Engineer: The surface this nanobody covers on arginine decarboxylase is mainly a helix and a neighbouring strand, with charged side chains around a hydrophobic patch.

The target sequence is: MRLVTVPKRAYIAAVSAEGETELNAFDNCLIKAGLPQVSLIKLTSILPPDIEITETPPEDLPLGANVPAIYDYVVSSESGEVISAAIAIGWTDKGPTLVAEYSGRGLNKRVAEERALLRLREMARARNSTILKYSLYSAEHRVEKCGCVLVIVAEIE

The starting nanobody is: DVQLVESGGGLVQAGGSLRVSCAASGRTSSLRAMGWFRQAPGKEREFVAAIWKIDDSTYYADSVKGRFTISRDSAKNTVYLQMNSLKPEDTAVYYCAARGEGRDFDALDPSYYNYWGQGTQVTVSS

Modelled complex:
Amino acid sequence: MRLVTVPKRAYIAAVSAEGETELNAFDNCLIKAGLPQVSLIKLTSILPPDIEITETPPEDLPLGANVPAIYDYVVSSESGEVISAAIAIGWTDKGPTLVAEYSGRGLNKRVAEERALLRLREMARARNSTILKYSLYSAEHRVEKCGCVLVIVAEIE
Amino acid sequence: DVQLVESGGGLVQAGGSLRVSCAASGRTSSLRAMGWFRQAPGKEREFVAAIWKIDDSTYYADSVKGRFTISRDSAKNTVYLQMNSLKPEDTAVYYCAARGEGRDFDALDPSYYNYWGQGTQVTVSS
């Protein structure tokens, strides 16, 4: 039997961080995003049409909670390299809220944003729908030792 | 810097047709969307139609669906609004608008458009 749930609220963040290793840099992104003590369950690309989006980090998640999230990240240990990630949320004339992400090394956040928007429109086109409204969240980071950029939409209610 | 110039407005009898055009010039490569809004005397500016630059997908206000068609000629940087089955309530100044870069966009909300034309009058007589 499959559990089917519909979230009511989602938290969105775009952050960057350094660390001693690439894995540590990713963990530091989670801490900076206000999600230091949860386990993420990776989702694909879809939210309900009426989902409420907040930029306010959740403060009452239980230790070790399983938090469903749409996320992407990029890591690099190449000193001086620019890394970026972006997430685009799109509301269409019909159907669910669409989410598209893009991350990469050697590119700035403007490039990541445009590529995320392209993916968003491809998703809408595949569903015979039109994007009416969108929001972009992005970050970029110039690597010092080990860097990470994370974009995340976490279901919090 | 983007400039928008509308043309093609005029007087037409109810049930008739009219096509208005909007030519864009300047740094048009940064544009993401274009649209048409209209404003009748004493009323707020209202959404009519929008088109996405990259895939030409479109959206229409309910009051004009089935009667109006927005289209784009990428070679000429021009957007058209074909208006058929015109009614007296379609009488308004029609404004072309365009959206460039930015974090948030709502195609139905005029405050999210960066560039505006000066408008062209469409008058539908009964």

How do they meet?

Analyst: All structures and binding effects here are computed with a model, not measured. Numbering runs sequentially along each chain, with no antibody scheme. In the binder's CDR1, Arg32 pairs with Glu114 on the target helix. Trp52 in CDR2 rests against target Arg121, Ile131 and Tyr134, while CDR3 follows the strand, making backbone hydrogen bonds to target Leu132, Tyr134 and Leu136. Each variant is compared with the reference, the best design so far.

Engineer: What does Y59K in CDR2 do?

Analyst: It is predicted to diminish binding sharply. Binder Tyr59 lies against target Asp93 and Leu132, and with lysine the nanobody has no reliable placement. A flexible, charged chain may be a poor replacement for the ring.

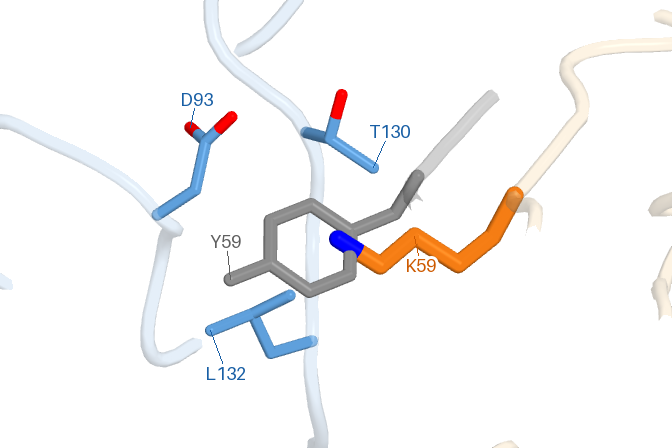
Y59K near target Asp93, Thr130 and Leu132, with the old side chain gray, the new one orange and target residues blue. Each close-up shows one of several predicted models, with close polar atoms joined by dashes; the discussion ignores those that don't recur across predictions.

Engineer: And R103I in CDR3?

Analyst: That variant underperforms badly in silico. Binder Arg103 forms a salt bridge with target Glu55, bonds to the Leu136 backbone and touches Leu136 and Tyr137. Isoleucine cannot supply the charge, which may matter, but there is no dependable complex to inspect.

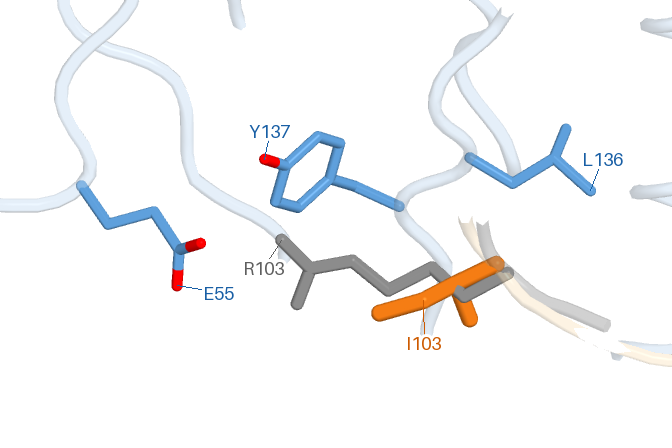
R103I beside target Glu55, Leu136 and Tyr137.

Engineer: How about R99L/D104N, both in CDR3?

Analyst: The modelled interface deteriorates. Leu99 settles against target Tyr134, which Arg99 only grazes, and Asn104 keeps the hydrogen bond that Asp104 makes to target Ser135. These contacts don't explain the decline.

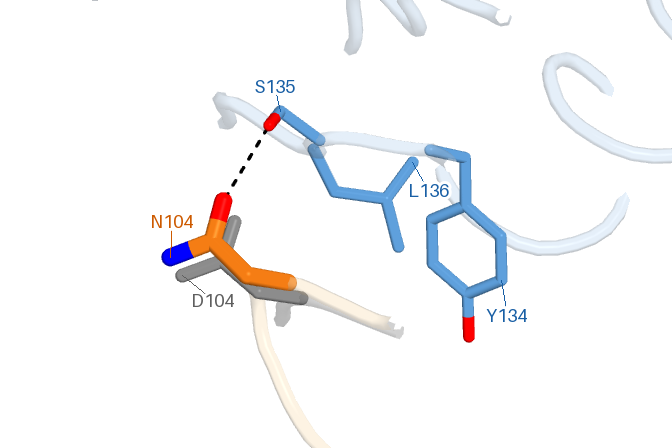
D104N beside target Tyr134, Ser135 and Leu136.

Engineer: What happens with I54R/Y59M in CDR2?

Analyst: The pair is expected to hurt greatly, and no convincing arrangement emerges. Binder Ile54 leans on target Arg121, so an arginine there could be repelled, while methionine removes the ring lying against target Asp93 and Leu132. Either substitution could be responsible.

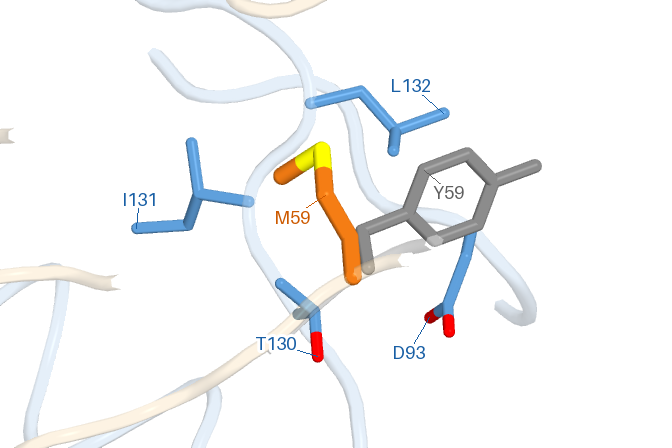
Y59M with target Asp93, Thr130, Ile131 and Leu132.

Engineer: What about D55G/F105I, spanning CDR2 and CDR3?

Analyst: It underperforms by a wide margin in silico, leaving the binder's position uncertain. In the reference, binder Asp55 just brushes target Arg121 and Arg125, while Phe105 meets target Tyr134 through both packing and a backbone hydrogen bond. Losing the aromatic ring is a plausible cause, but so is a loop loosened by glycine.

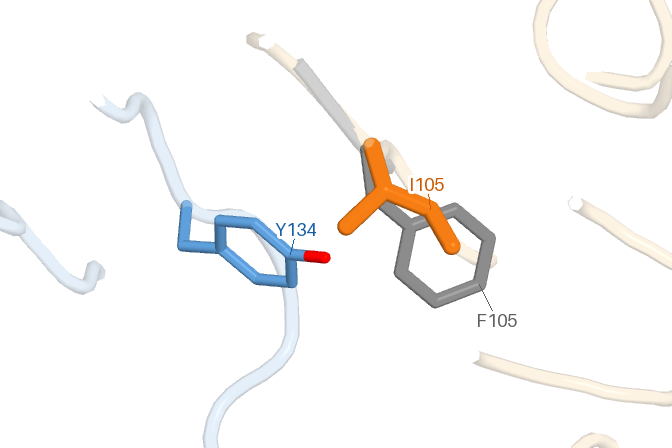
F105I beside target Tyr134.

Engineer: How does A107F in CDR3 fare?

Analyst: The modelled interface improves, and this variant becomes the reference. Like alanine, Phe107 bonds to the backbone of target Leu132, but its packing moves from Leu132 to Tyr134. The larger ring presumably reaches hydrophobic surface that a methyl group cannot. Elsewhere, binder Asp55 gains a salt bridge to target Arg121, and binder Tyr59 trades its contacts with target Asp93 and Leu132 for a hydrogen bond to the Ile131 backbone.

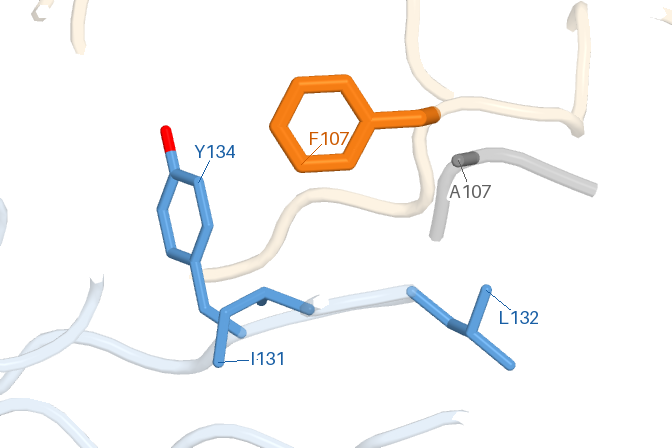
A107F with target Ile131, Leu132 and Tyr134.

Engineer: What does R32Y in CDR1 do on that background?

Analyst: It is predicted to diminish binding. Binder Arg32 now forms salt bridges with target Glu113 and Glu114. Tyrosine keeps the contact with target Leu117, touches Arg110 and hydrogen-bonds to Glu113, but offers no charge. Binder Glu101 also loses its salt bridge to target Arg110, so the cost probably lies in lost charge pairing along the helix.

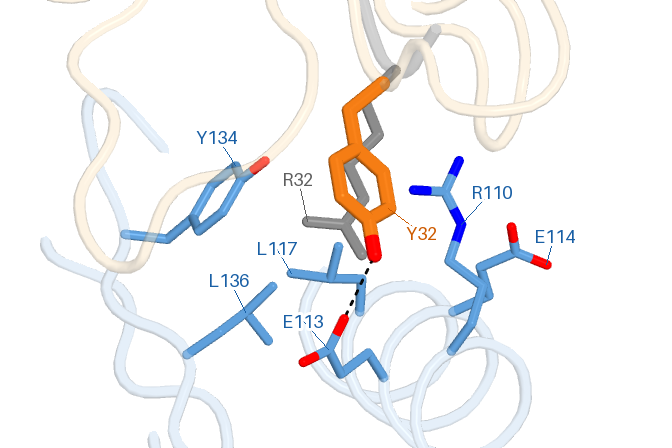
R32Y among target Arg110, Glu113, Glu114 and Leu117.

Engineer: And F107W in CDR3?

Analyst: Tryptophan underperforms phenylalanine in silico. It retains the backbone bond to target Leu132 and adds a hydrogen bond to the Ile131 backbone, but rests on Leu132 instead of Tyr134. The extra bond apparently doesn't make up for the aromatic contact.

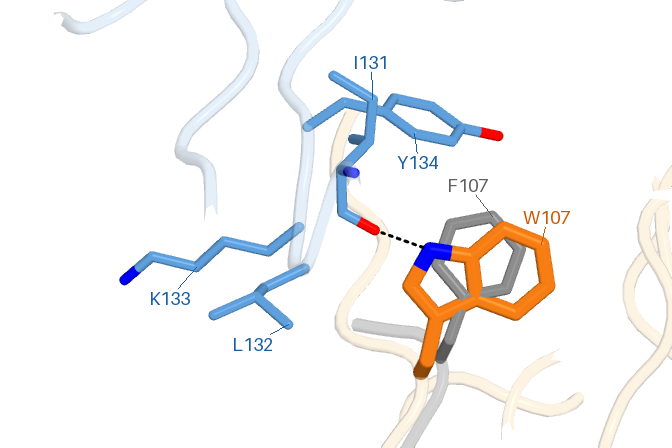
F107W with target Ile131, Leu132, Lys133 and Tyr134.

Engineer: What comes of D55L in CDR2?

Analyst: Predicted binding is about the same, so the reference stays. Binder Asp55 pairs with target Arg121 and Arg125, whereas leucine lies against Leu118 and Glu122, and binder Ser57 comes into contact with Arg121. New packing may offset the lost salt bridges.

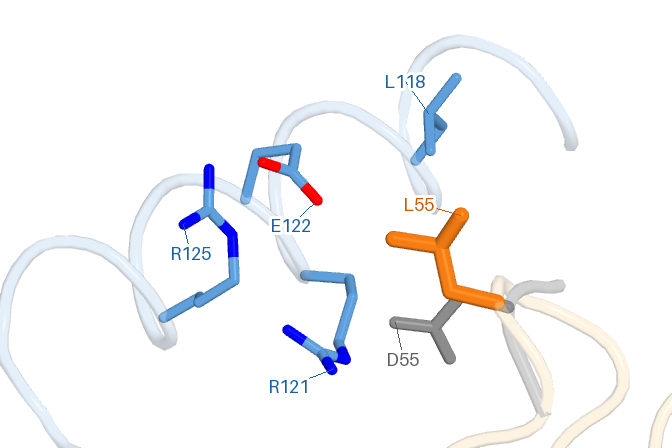
D55L near target Leu118, Arg121, Glu122 and Arg125.

Engineer: How about S30E/I54V, in CDR1 and CDR2?

Analyst: The modelled interface holds roughly level, and neither substitution is kept. Binder position 30 only skims target Arg110 with either side chain. Ile54 touches target Leu117 and Leu118, and valine touches Leu118 and Arg121, so the smaller hydrophobic residue seems to do a similar job.

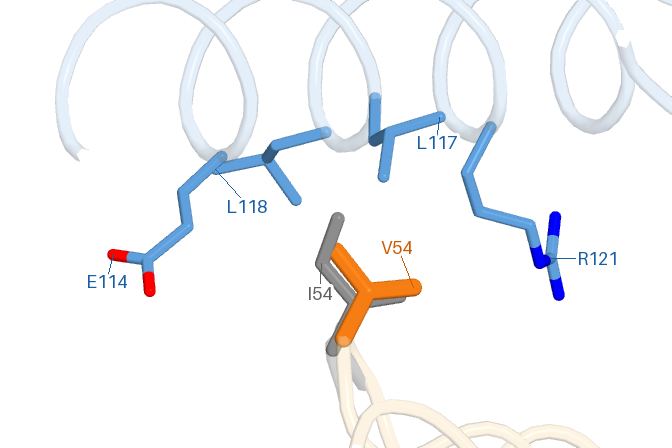
I54V near target Leu117, Leu118 and Arg121.

Engineer: And R32K/D55K, in those same loops?

Analyst: They are expected to hurt severely, and the complex cannot be modelled with confidence. Lys55 would put a positive charge beside target Arg121 and Arg125, where aspartate makes salt bridges. Lys32 keeps its charge but may not span target Glu113 and Glu114 as arginine does. The two effects can't be separated.

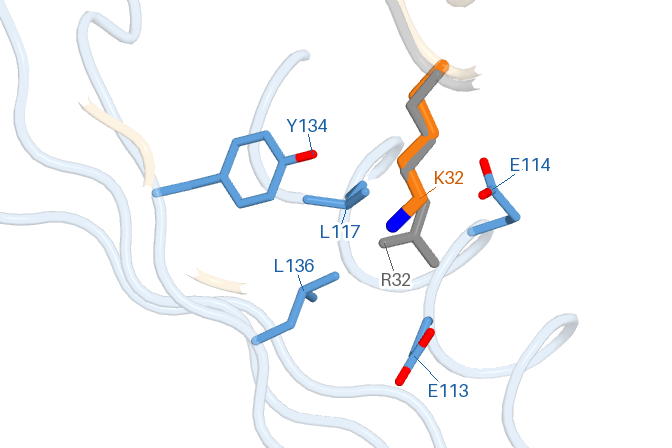
R32K laid onto the earlier design's pose, near target Glu113, Glu114 and Leu117.

Engineer: What does F107H in CDR3 give?

Analyst: The modelled interface deteriorates greatly. Histidine touches target Leu132 and hydrogen-bonds to its backbone, but lacks phenylalanine's contact with Tyr134. Binder Arg32 also comes away from target Leu117. A smaller, more polar ring appears ill suited to this hydrophobic spot.

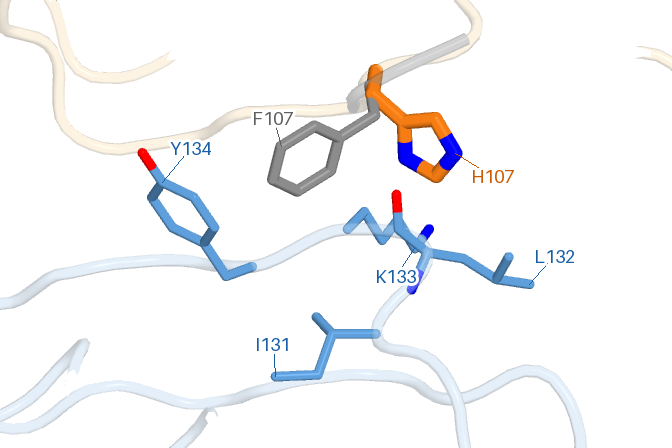
F107H with target Ile131, Leu132, Lys133 and Tyr134.

Engineer: What about Y59V/R103N, across CDR2 and CDR3?

Analyst: This variant underperforms in silico. Val59 still touches target Thr130 but loses tyrosine's hydrogen bond to the Ile131 backbone. Asn103 preserves the backbone bond to target Leu136, while giving up arginine's salt bridge to target Glu55 and its contact with Tyr137. Both sets of losses may contribute.

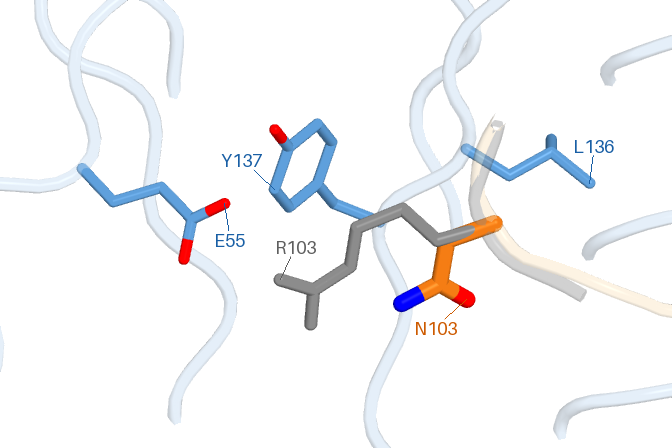
R103N beside target Glu55, Leu136 and Tyr137.

Engineer: How does D106P in CDR3 turn out?

Analyst: It is predicted to diminish binding drastically, with no trustworthy placement of the binder. Asp106 simply rests against target Lys133, but its neighbours, Phe105 and Phe107, both bond to the target's backbone. Proline restricts backbone shape and may disrupt that pairing.

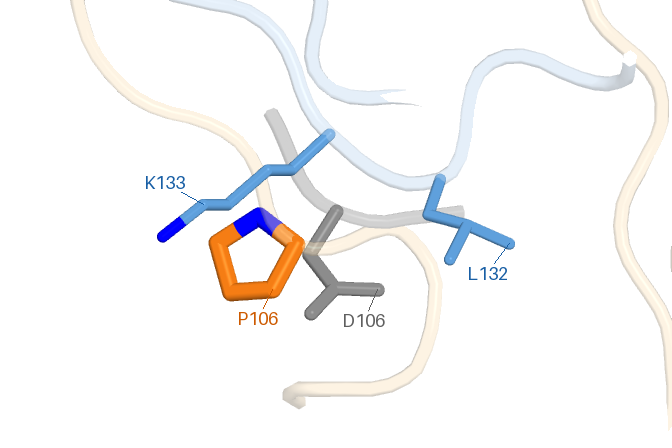
D106P beside target Leu132 and Lys133.

Engineer: And D55E/E101D, in CDR2 and CDR3?

Analyst: The pair outperforms the reference in silico, so both substitutions are carried forward with Phe107. Binder Glu55 keeps the salt bridges to target Arg121 and Arg125, though it approaches the like-charged Glu122. Binder Asp101 keeps the packing and salt bridge with target Arg110.

Nearby, binder Ser30 gains a backbone hydrogen bond to target Arg110 and binder Ser57 meets target Arg121, although binder Arg32 now sits close to the positive Arg110. Changing the acids' lengths may improve the surrounding fit, but neither can be credited alone.

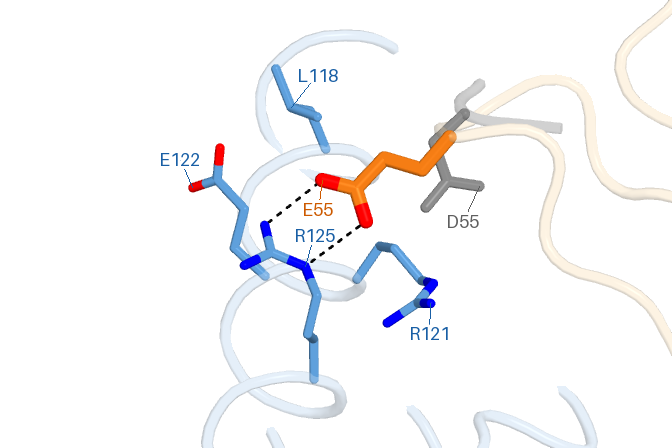
D55E near target Leu118, Arg121, Glu122 and Arg125.

Engineer: What follows from R32Y/F107A, in CDR1 and CDR3?

Analyst: The modelled interface deteriorates sharply, and the binder shifts. Tyr32 lies against target Arg121 and Tyr134, with no salt bridges to Glu113 and Glu114. Ala107 keeps its contacts with target Leu132 but not Tyr134. Binder Trp52 slides from target Leu117 and Arg121 toward Thr130 and Leu132, and binder Ser30 loses its bond to target Arg110. Together, the changes seem to draw the binder partly off the helix.

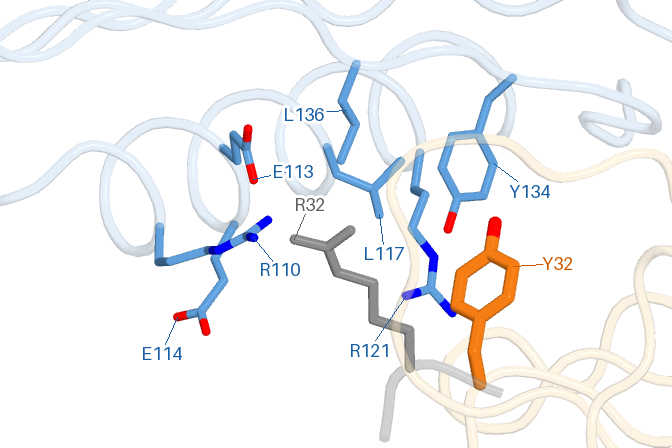
R32Y among target Glu113, Glu114, Arg121 and Tyr134.

Engineer: How about W52Y/Y59P in CDR2?

Analyst: That combination is expected to hurt a great deal. Binder Trp52 spans target Leu117, Arg121, Ile131 and Tyr134, whereas tyrosine reaches only Tyr134. Pro59 touches target Thr130 but loses the packing and hydrogen bond with Ile131. Binder Arg32 and Ile54 also lose packing against the helix. The broad tryptophan ring may be needed to bridge helix and strand, though proline could also distort the binder.

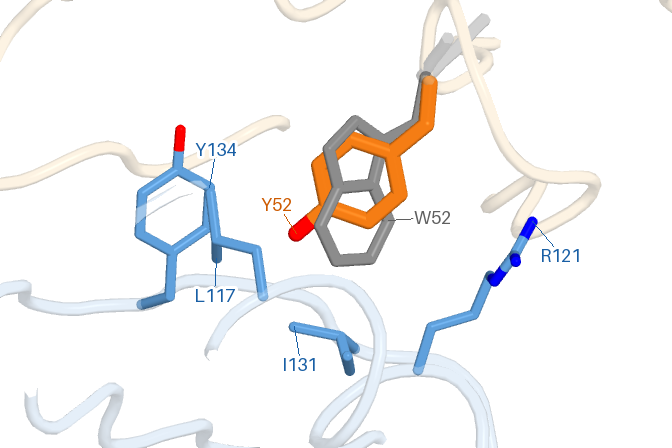
W52Y with target Leu117, Arg121, Ile131 and Tyr134.

Engineer: What does Y59F/R103N do, in CDR2 and CDR3?

Analyst: It underperforms heavily in silico. Phe59, lacking the hydroxyl, stays on target Thr130 but no longer touches or bonds to Ile131. Asn103 again holds the backbone of target Leu136 while losing target Glu55 and Tyr137. Because Y59V/R103N is judged against a different reference, the larger drop doesn't rank phenylalanine below valine.

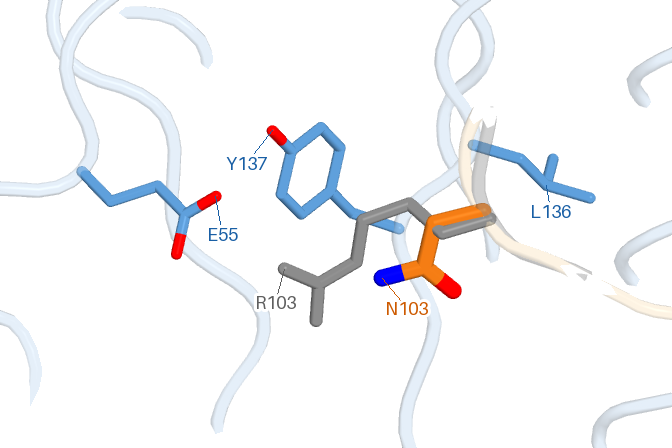
R103N with target Glu55, Leu136 and Tyr137.

Engineer: Which design comes out best overall?

Analyst: The one carrying D55E/E101D/A107F. Together these are predicted to boost binding greatly over the start, and the interface is modelled with confidence.

Its sequence is: DVQLVESGGGLVQAGGSLRVSCAASGRTSSLRAMGWFRQAPGKEREFVAAIWKIEDSTYYADSVKGRFTISRDSAKNTVYLQMNSLKPEDTAVYYCAARGDGRDFDFLDPSYYNYWGQGTQVTVSS

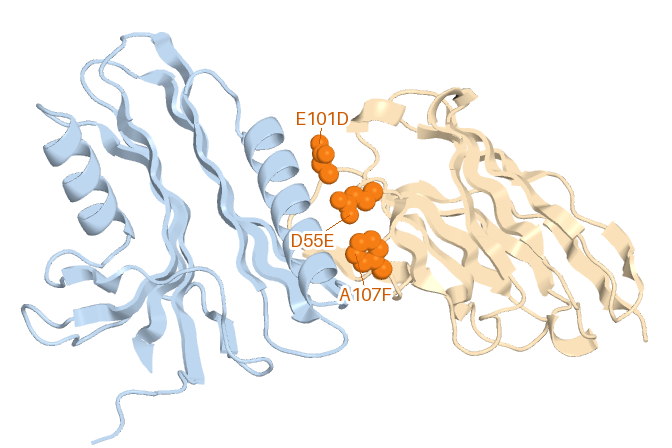
The whole final complex, with the target pale blue, the binder pale orange and the side chains that differ from the start as orange spheres.

Engineer: So what does this target want from a binder?

Analyst: The predictions favor an aromatic centre around target Tyr134, supplied by binder Trp52, Phe105 and Phe107. The evidence is clearest at 107, where phenylalanine outperforms alanine, tryptophan and histidine; support for the other two comes from contacts and paired substitutions. They also favor a CDR3 backbone that pairs with the target strand at binder positions 103, 105 and 107, with no proline at 106.

Around that centre, they favor complementary charges: binder Arg32 facing target Glu113 and Glu114, binder Arg103 facing target Glu55, and acids at binder 55 and 101 facing the helix's arginines, best as glutamate and aspartate together. Binder position 59 does best as tyrosine, bonded to the backbone of target Ile131. There appears to be room for leucine at binder 55 or valine at 54. What the predictions discourage is removing either binder arginine or replacing Tyr59 and, judging from paired substitutions, placing a positive charge at 54 or 55 beside target Arg121.